Engineer: The target is a bacterial DUF2971 domain-containing protein: MLKFYKYLPFTDGSKCILSQGTMKFSHYSEFNDPFDCKTAYDIDESMLYIESRPDIFKEVGRQLGLSPASCIQKKNKMLDGIRKSLKSGVFHDGIIGNVGICCLTKKPDNILMWSHYADNHAGFVVEFTTNNVNENMHMGNVEKKLFGWDVEYSANMPIIIAGTRNFNAVKKIFLTKSLDWEYESEYRVLAMKKGPGIHKFDQTMITRVIAGTKMSSNNYRELEILVNDLPERAGCRPRLTRAKMSTGQYKLETA

The starting binder is a nanobody: QVQLQESGGGLVQPGGSLRLSCAASGRILINSISSWFRQAPGKEREFVATAIEWIGTTFYADSVQGRFTVSRDNAKNTVYLQMNSLKPEDTAVYYCAILNIYPFGELESYWGQGTQVTVSS

Modelled complex:
Amino acid sequence: MLKFYKYLPFTDGSKCILSQGTMKFSHYSEFNDPFDCKTAYDIDESMLYIESRPDIFKEVGRQLGLSPASCIQKKNKMLDGIRKSLKSGVFHDGIIGNVGICCLTKKPDNILMWSHYADNHAGFVVEFTTNNVNENMHMGNVEKKLFGWDVEYSANMPIIIAGTRNFNAVKKIFLTKSLDWEYESEYRVLAMKKGPGIHKFDQTMITRVIAGTKMSSNNYRELEILVNDLPERAGCRPRLTRAKMSTGQYKLETA
Amino acid sequence: QVQLQESGGGLVQPGGSLRLSCAASGRILINSISSWFRQAPGKEREFVATAIEWIGTTFYADSVQGRFTVSRDNAKNTVYLQMNSLKPEDTAVYYCAILNIYPFGELESYWGQGTQVTVSS
Repeated sequence: MLKFYKYLPFTDGSKCILSQGTMKFSHYSEFNDPFDCKTAYDIDESMLYIESRPDIFKEVGRQLGLSPASCIQKKNKMLDGIRKSLKSGVFHDGIIGNVGICCLTKKPDNILMWSHYADNHAGFVVEFTTNNVNENMHMGNVEKKLFGWDVEYSANMPIIIAGTRNFNAVKKIFLTKSLDWEYESEYRVLAMKKGPGIHKFDQTMITRVIAGTKMSSNNYRELEILVNDLPERAGCRPRLTRAKMSTGQYKLETA
Repeated sequence: QVQLQESGGGLVQPGGSLRLSCAASGRILINSISSWFRQAPGKEREFVATAIEWIGTTFYADSVQGRFTVSRDNAKNTVYLQMNSLKPEDTAVYYCAILNIYPFGELESYWGQGTQVTVSS
């Protein structure tokens, strides 16, 4: 059993995770780190790789109704377009912008994350419990079951050969962040086919909700109603708890 | 599942203009390929125009070059074919096609049901 967490402000939009079983899968441009989902492309090696794949150009030509001679003639125009789009960054946006990203964490007690993502400790954290440590990401319903991967932290961006079919290489674009973010212990769900948007998930995965230390009494009461309406999991109800300051330490107690 | 519906066809005099629309229900990828084809009675379906807007590339059949313009409105999930200086030879059923290219190289193509364009004096 593994546990993942989402830090949220107490807003109408954020409450939908409890009231409707929906979660936002973001476009990468919405992230607060301008380096997130960036990569270095080896442009020359990328062009050599793409040129070595006549099967792609033949299939596109077939779908365009072009003769083999016309496919060859138009190939250079397509290659010129690809090279320009790699240099400008438009090629990258065309691949990455089709993927929706839901960001979770392994830690419910990070003081900085409570400040940044949970309205200065006045919001809440949702706990998800799952068995999906090494599940098949091609099973469908990735969003419903929250199948994802750990983020890796590095000083260097990944270097990518454009057009590669290597799933692990493409995956690194989404799953590599600066060492400065390592304290977040991030876990990401990638909606490769559904893309960015609001997607349903299995609410029975929610096992606990943690109210922030600064949550108002009125908001806590409303949160309690929302939690009480959540579905049970194998006869167990999700718990509502409140984060507390530790005595004498810069630490949150969330148990 | 993307479903495509063409509209904007009709009867027009030689030298006139029409704008065809292809509305998609479902997800069109940023890096998709948008194409128009046509089929006249008793003839094989022929290529008209293609846009690969993601890399800034468009192609036109020789018979329509300079007269037709393909474009896309991502906010409306719609592909357009602007047809100017129409000739009787342009009379056909016009079909929209979209090819989605997924990150791992999987291809899915979708076709509309067609819209009639008739150019006659």

With residues numbered sequentially along each chain, how does it sit?

Analyst: Its CDR2 lies against target helices from K74 to I95, and CDR1 gathers around the target's G94 and N98. CDR3 reaches the target's E59, Q63, M192 and K193, with binder E106 and E108 forming salt bridges to K193. Framework residues F37 and F47 cover the target's L64 to L66. All structures and binding effects here are computed rather than measured, and they could be mistaken.

Engineer: Binder Y102 rests against the target's K193, and F104 against its F167 and M192. Does a variant with Y102N and F104Y gain or lose affinity?

Analyst: It is predicted to lose affinity. It has no reliable pose, so its contacts are unknown. Asparagine may offer too little surface to the lysine's stem, or the added hydroxyl at 104 may suit its greasy neighbours poorly.

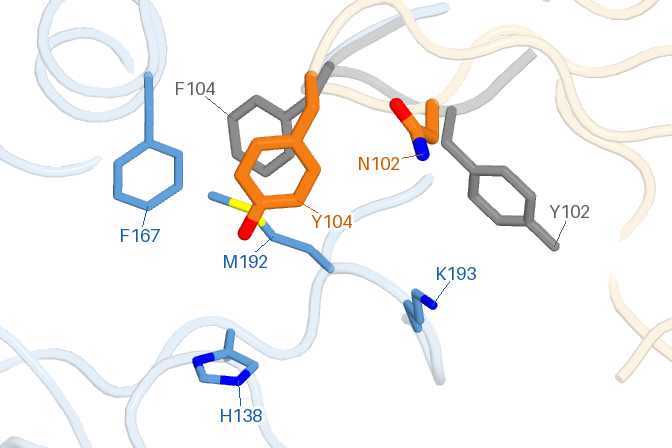
Binder swaps F104Y and Y102N near target F167, M192 and K193, with old side chains gray, new ones orange and target residues blue. Throughout, dashed lines are the polar contacts of just the one model drawn; a bond that most other predictions lack is treated as absent in the text.

Engineer: Binder L29 touches the target's N98. Does L29V, with Y102V at the K193 contact, make a better or a worse binder?

Analyst: A worse one, by prediction, again without a dependable pose. Both swaps shorten a contacting side chain, so lost reach is plausible, though I can't divide the blame.

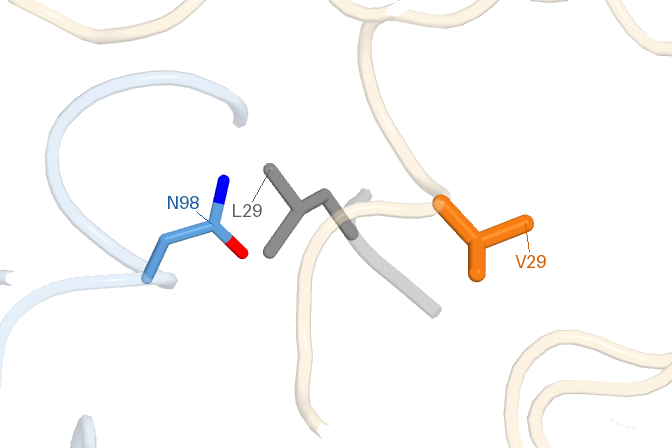
Binder swap L29V beside target N98.

Engineer: How do L29Y and T50S affect recognition? L29 has that N98 contact, while binder T50 only grazes the target's L64.

Analyst: Predicted recognition suffers, and the binder's placement is uncertain. Larger and smaller replacements for L29 have now both fared poorly. Leucine's shape may suit the spot, but the accompanying swaps could be responsible.

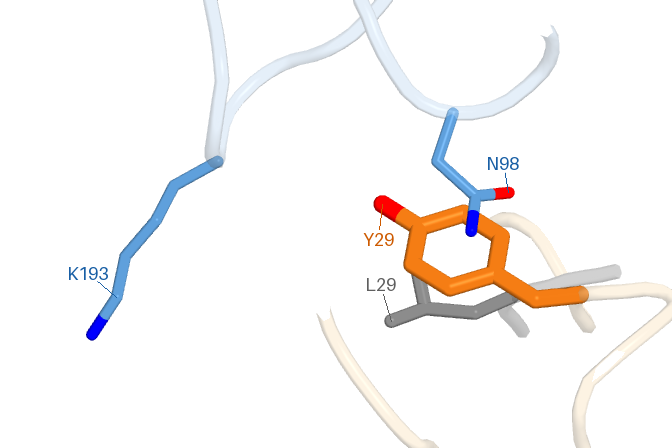
Binder swap L29Y near target N98 and K193.

Engineer: Would ordering L29D, W54F and F59V together give me a better binder? Besides L29 on N98, W54 covers the target's V90, F91, G94 and I95 and hydrogen-bonds to V90's backbone. F59 lies along target K74, K77 and M78.

Analyst: No, it is expected to be worse, and no trustworthy pose emerges. Adding a charge while shrinking two aromatic side chains may cost too much nonpolar contact, but no single swap stands out as the cause.

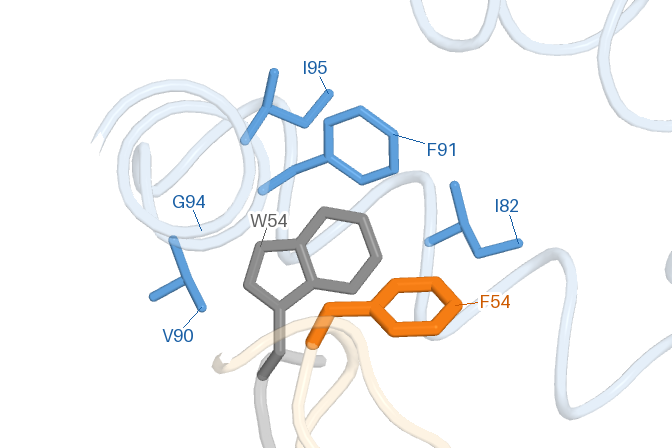
Binder swap W54F among target I82, V90, F91, G94 and I95.

Engineer: Should F59M with L107A help engagement? F59 sits on that K74 to M78 stretch, and binder L107 meets the target's E59.

Analyst: No, it should hinder engagement, according to the prediction. With the pose unresolved, I can only infer that flexible methionine replaces a flat ring poorly, or that alanine leaves a gap. The starting design remains the parent.

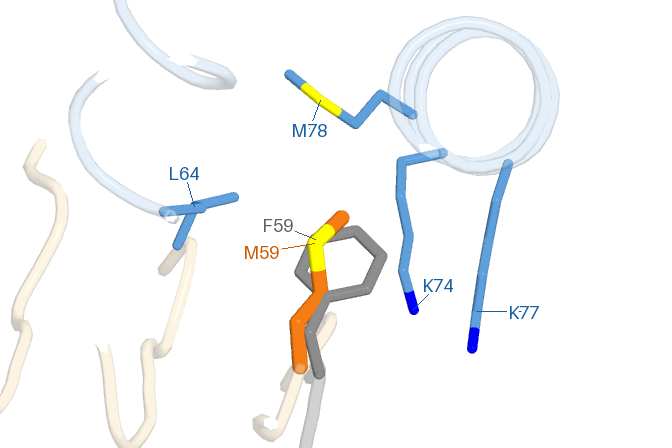
Binder swap F59M near target L64, K74, K77 and M78.

Engineer: Binder T57 leans on the target's K77. Would T57V hurt the grip?

Analyst: No, the predicted grip improves, and this variant becomes the parent. V57 keeps the K77 contact, although binder F37 leaves target L64. Valine resembles threonine with a methyl in place of the hydroxyl, which probably suits the hydrocarbon part of the lysine. Here the gain belongs to a single swap.

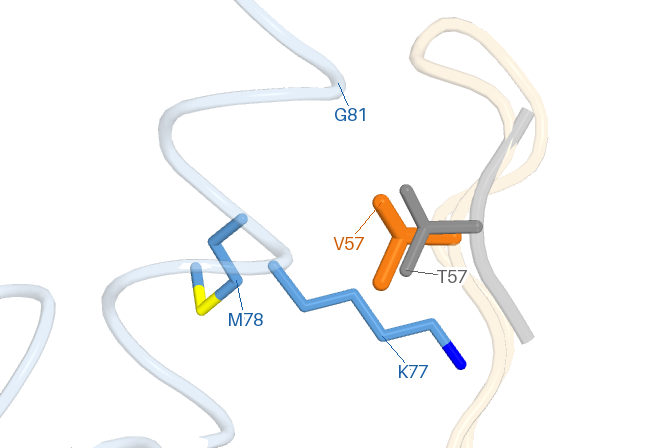
Binder swap T57V beside target K77, M78 and G81.

Engineer: In this parent, W54 contacts the target's F91, G94 and I95, while G56 has no steady partner. Do W54F and G56R gain or lose affinity?

Analyst: Neither: predicted affinity is about the same, so the parent stays. Of those partners F54 keeps only F91, but R56 reaches target V90 and binder I55 picks up M78. The additions may offset the smaller ring.

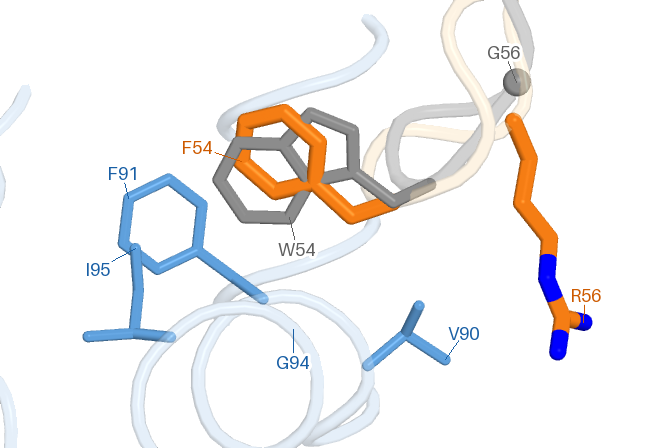
Binder swaps W54F and G56R near target V90, F91, G94 and I95.

Engineer: F59 now touches target L64 as well as K74, K77 and M78, and Y102 still meets K193. Better or worse with F59G and Y102D?

Analyst: Far worse in the prediction, with no credible pose. Glycine removes the whole side chain from a broad contact. Aspartate could in principle pair with K193, but any such benefit evidently fails to make up for what goes with the rings.

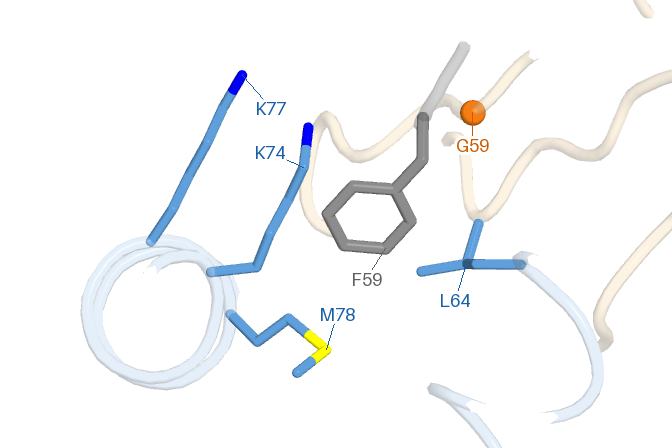
Binder swap F59G near target L64, K74, K77 and M78.

Engineer: Binder N31 touches the target's G94 and hydrogen-bonds to its N98. What happens to recognition with N31L, plus F59V on the L64 and K74 to M78 patch?

Analyst: Modelled recognition suffers. L31 contacts F91, G94 and I95 but cannot make the side-chain hydrogen bond. V59 holds L64 and K74 while losing K77 and M78. Binder I55 gains M78, but R27 lets go of target K193 and K194, and I30 of G97. The new greasy contacts apparently don't repay those losses.

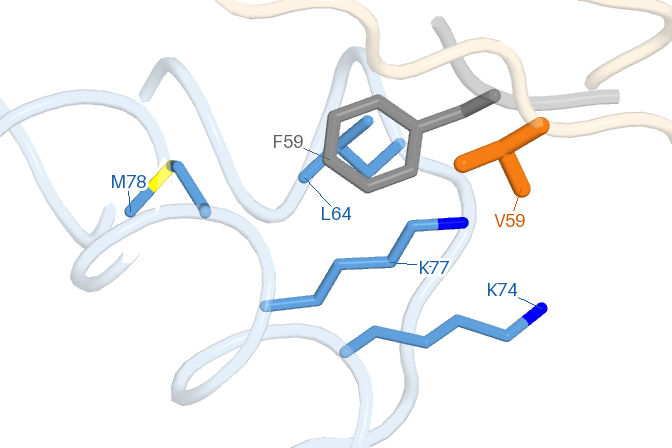
Binder swap F59V near target L64, K74, K77 and M78.

Engineer: Binder S34 and G105 have no steady target contacts, and W54 covers F91, G94 and I95. Would ordering S34T, W54F and G105W give me a better binder?

Analyst: Yes, it is predicted to be better, and all three carry forward. W105 lies against target G163 and R165 and hydrogen-bonds to G163's backbone. F54 touches F91, its backbone bonding to S85, while T34 still has no partner. Binder F37 gains L64 and L66, I55 gains M78, and R27 loses K193 and K194. Tryptophan covering an unused loop is an attractive explanation, though it isn't isolated.

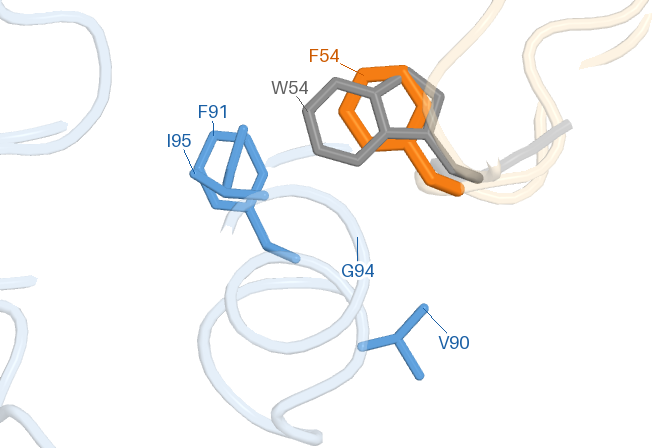
Binder swap W54F beside target V90, F91, G94 and I95.

Engineer: Should R27S, F104I and W105Q help engagement? R27 contacts target N98 and bonds to its backbone, F104 meets F167, V170 and M192, and W105 holds G163 and R165.

Analyst: No, predicted engagement is far poorer, and the pose cannot be trusted. Removing adjacent CDR3 rings probably strips away much buried surface, and serine is likely too short to replace the arginine.

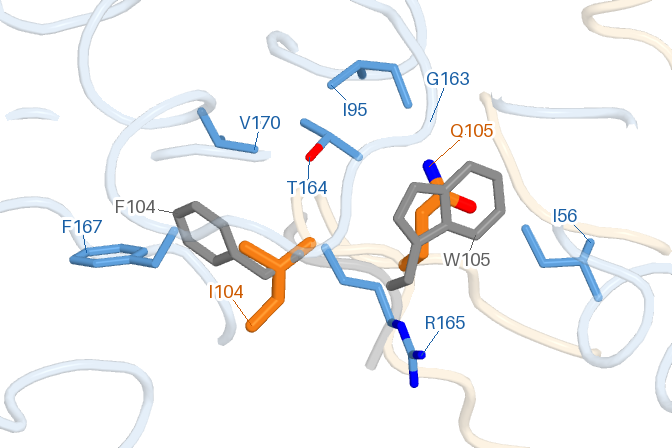
Binder swaps W105Q and F104I near target I56, I95, G163, R165, F167 and V170.

Engineer: Would N31H, F59Y and L99M hurt the grip? N31 touches G94 and bonds to N98, F59 lies along K74, K77 and M78, and binder L99 meets target V60, Q63 and L64.

Analyst: Yes, predicted binding is far weaker. H31 trades the N98 bond for one to F91's backbone and touches F91, G94 and I95. Y59 keeps its neighbours and adds a bond to K74's backbone, while M99 loses L64. Binder I33 gains V60, but F37 loses L66 and L107 loses Q63. These contacts don't explain so large a drop, although both replacements for N31 give up the N98 bond.

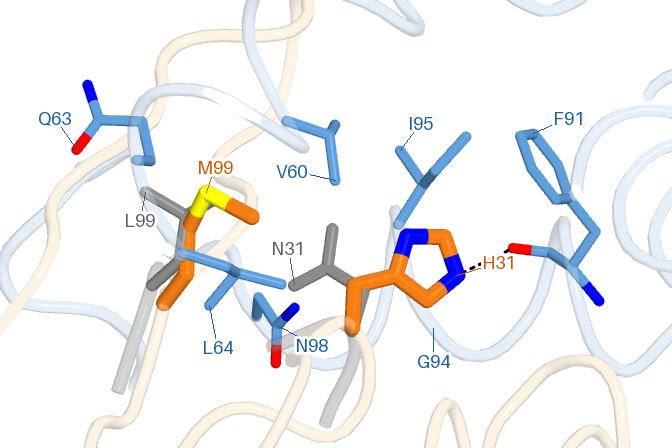
Binder swaps N31H and L99M near target V60, Q63, L64, F91, G94, I95 and N98.

Engineer: Neither binder S32 nor E53 contacts the target steadily. Do S32N and E53W gain or lose affinity?

Analyst: They gain predicted affinity, making this the parent. N32 hydrogen-bonds to target N98 and G94's backbone, whereas W53 only brushes V90. Binder F54 and I101 gain I95, while I30 and N31 leave G94 and I30 loses its backbone bond to N98. Asparagine's longer reach and amide group may matter most, but the tryptophan could contribute.

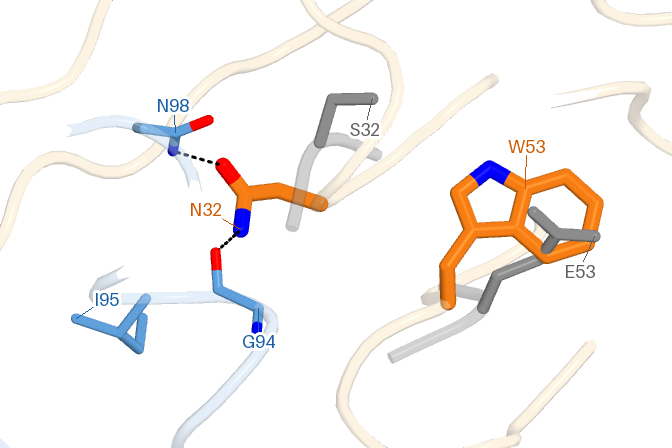
Binder swaps S32N and E53W near target G94, I95 and N98.

Engineer: Binder T50 skims the target's L64 and L66, and I52 rests on its M78. Better or worse with T50L and I52P?

Analyst: The prediction is worse. L50 reaches L66 and K74, P52 keeps M78, and binder R27 gains backbone bonds to target N98 and K194. However, N32 loses its G94 bond and I101 leaves I95. Proline's rigidity or leucine's bulk may shift how the loops sit.

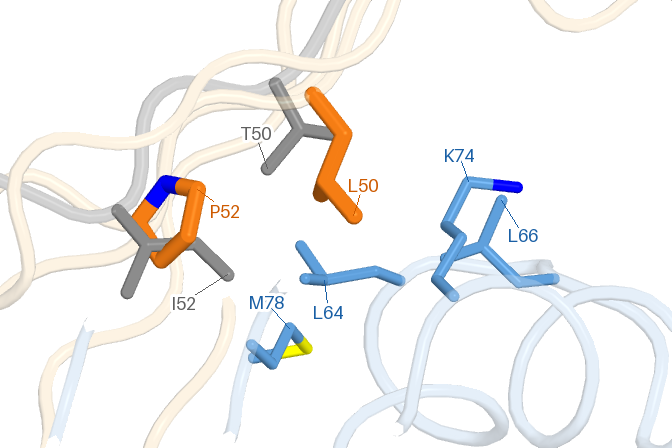
Binder swaps T50L and I52P near target L64, L66, K74 and M78.

Engineer: G56 still lacks a steady partner, and binder I101 touches target I95, with its backbone bonded to N98. How do G56R and I101V affect recognition?

Analyst: Predicted recognition improves, and both are kept. R56 reaches V90, and V101 retains I95 without the backbone bond. Binder F54 gains G94 but loses its S85 bond, F37 moves from L64 to Q63, and F47 from L66 to L64. G56R also appeared in a neutral variant, so the gain may depend on its surroundings or on the smaller valine.

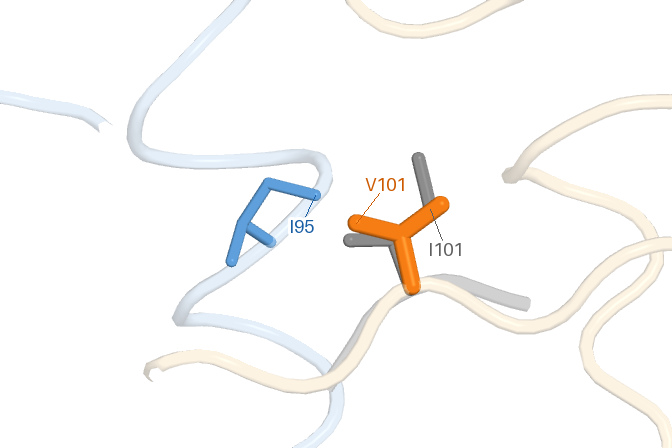
Binder swap I101V beside target I95.

Engineer: Which design comes out best overall?

Analyst: That one, carrying S32N, S34T, E53W, W54F, G56R, T57V, I101V and G105W. It is predicted to bind far better than the start, with a confidently modelled interface. Its sequence is: QVQLQESGGGLVQPGGSLRLSCAASGRILINNITSWFRQAPGKEREFVATAIWFIRVTFYADSVQGRFTVSRDNAKNTVYLQMNSLKPEDTAVYYCAILNVYPFWELESYWGQGTQVTVSS

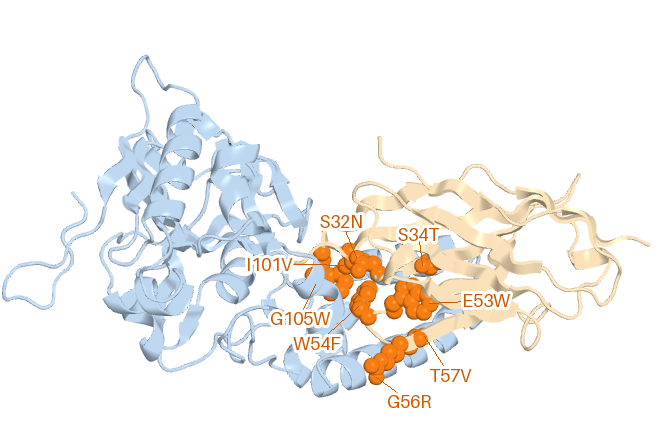
The whole final complex, with the target pale blue, the binder pale orange and side chains that differ from the start as orange spheres.

Engineer: So what does this target want from a binder?

Analyst: The predictions favor nonpolar coverage of its helices. Binder I52, I55 and F59 gather around target M78, F54 and V101 meet I95, and V57 lies against K77. They also favor asparagines at binder 31 and 32, which bond to target N98 and G94's backbone. In CDR3 they favor rings: Y102 beside K193, F104 against M139, R165 and M192, and W105 spanning I56, F91, G163 and T164. Acidic E106 pairs with K193.

They disfavor variants that replace binder L29, N31, F59, Y102 or F104, and the one pairing leucine at 50 with proline at 52, though all those swaps had companions. The modelled gains come mostly from variants that preserve these anchors while giving idle positions a side chain able to reach the target.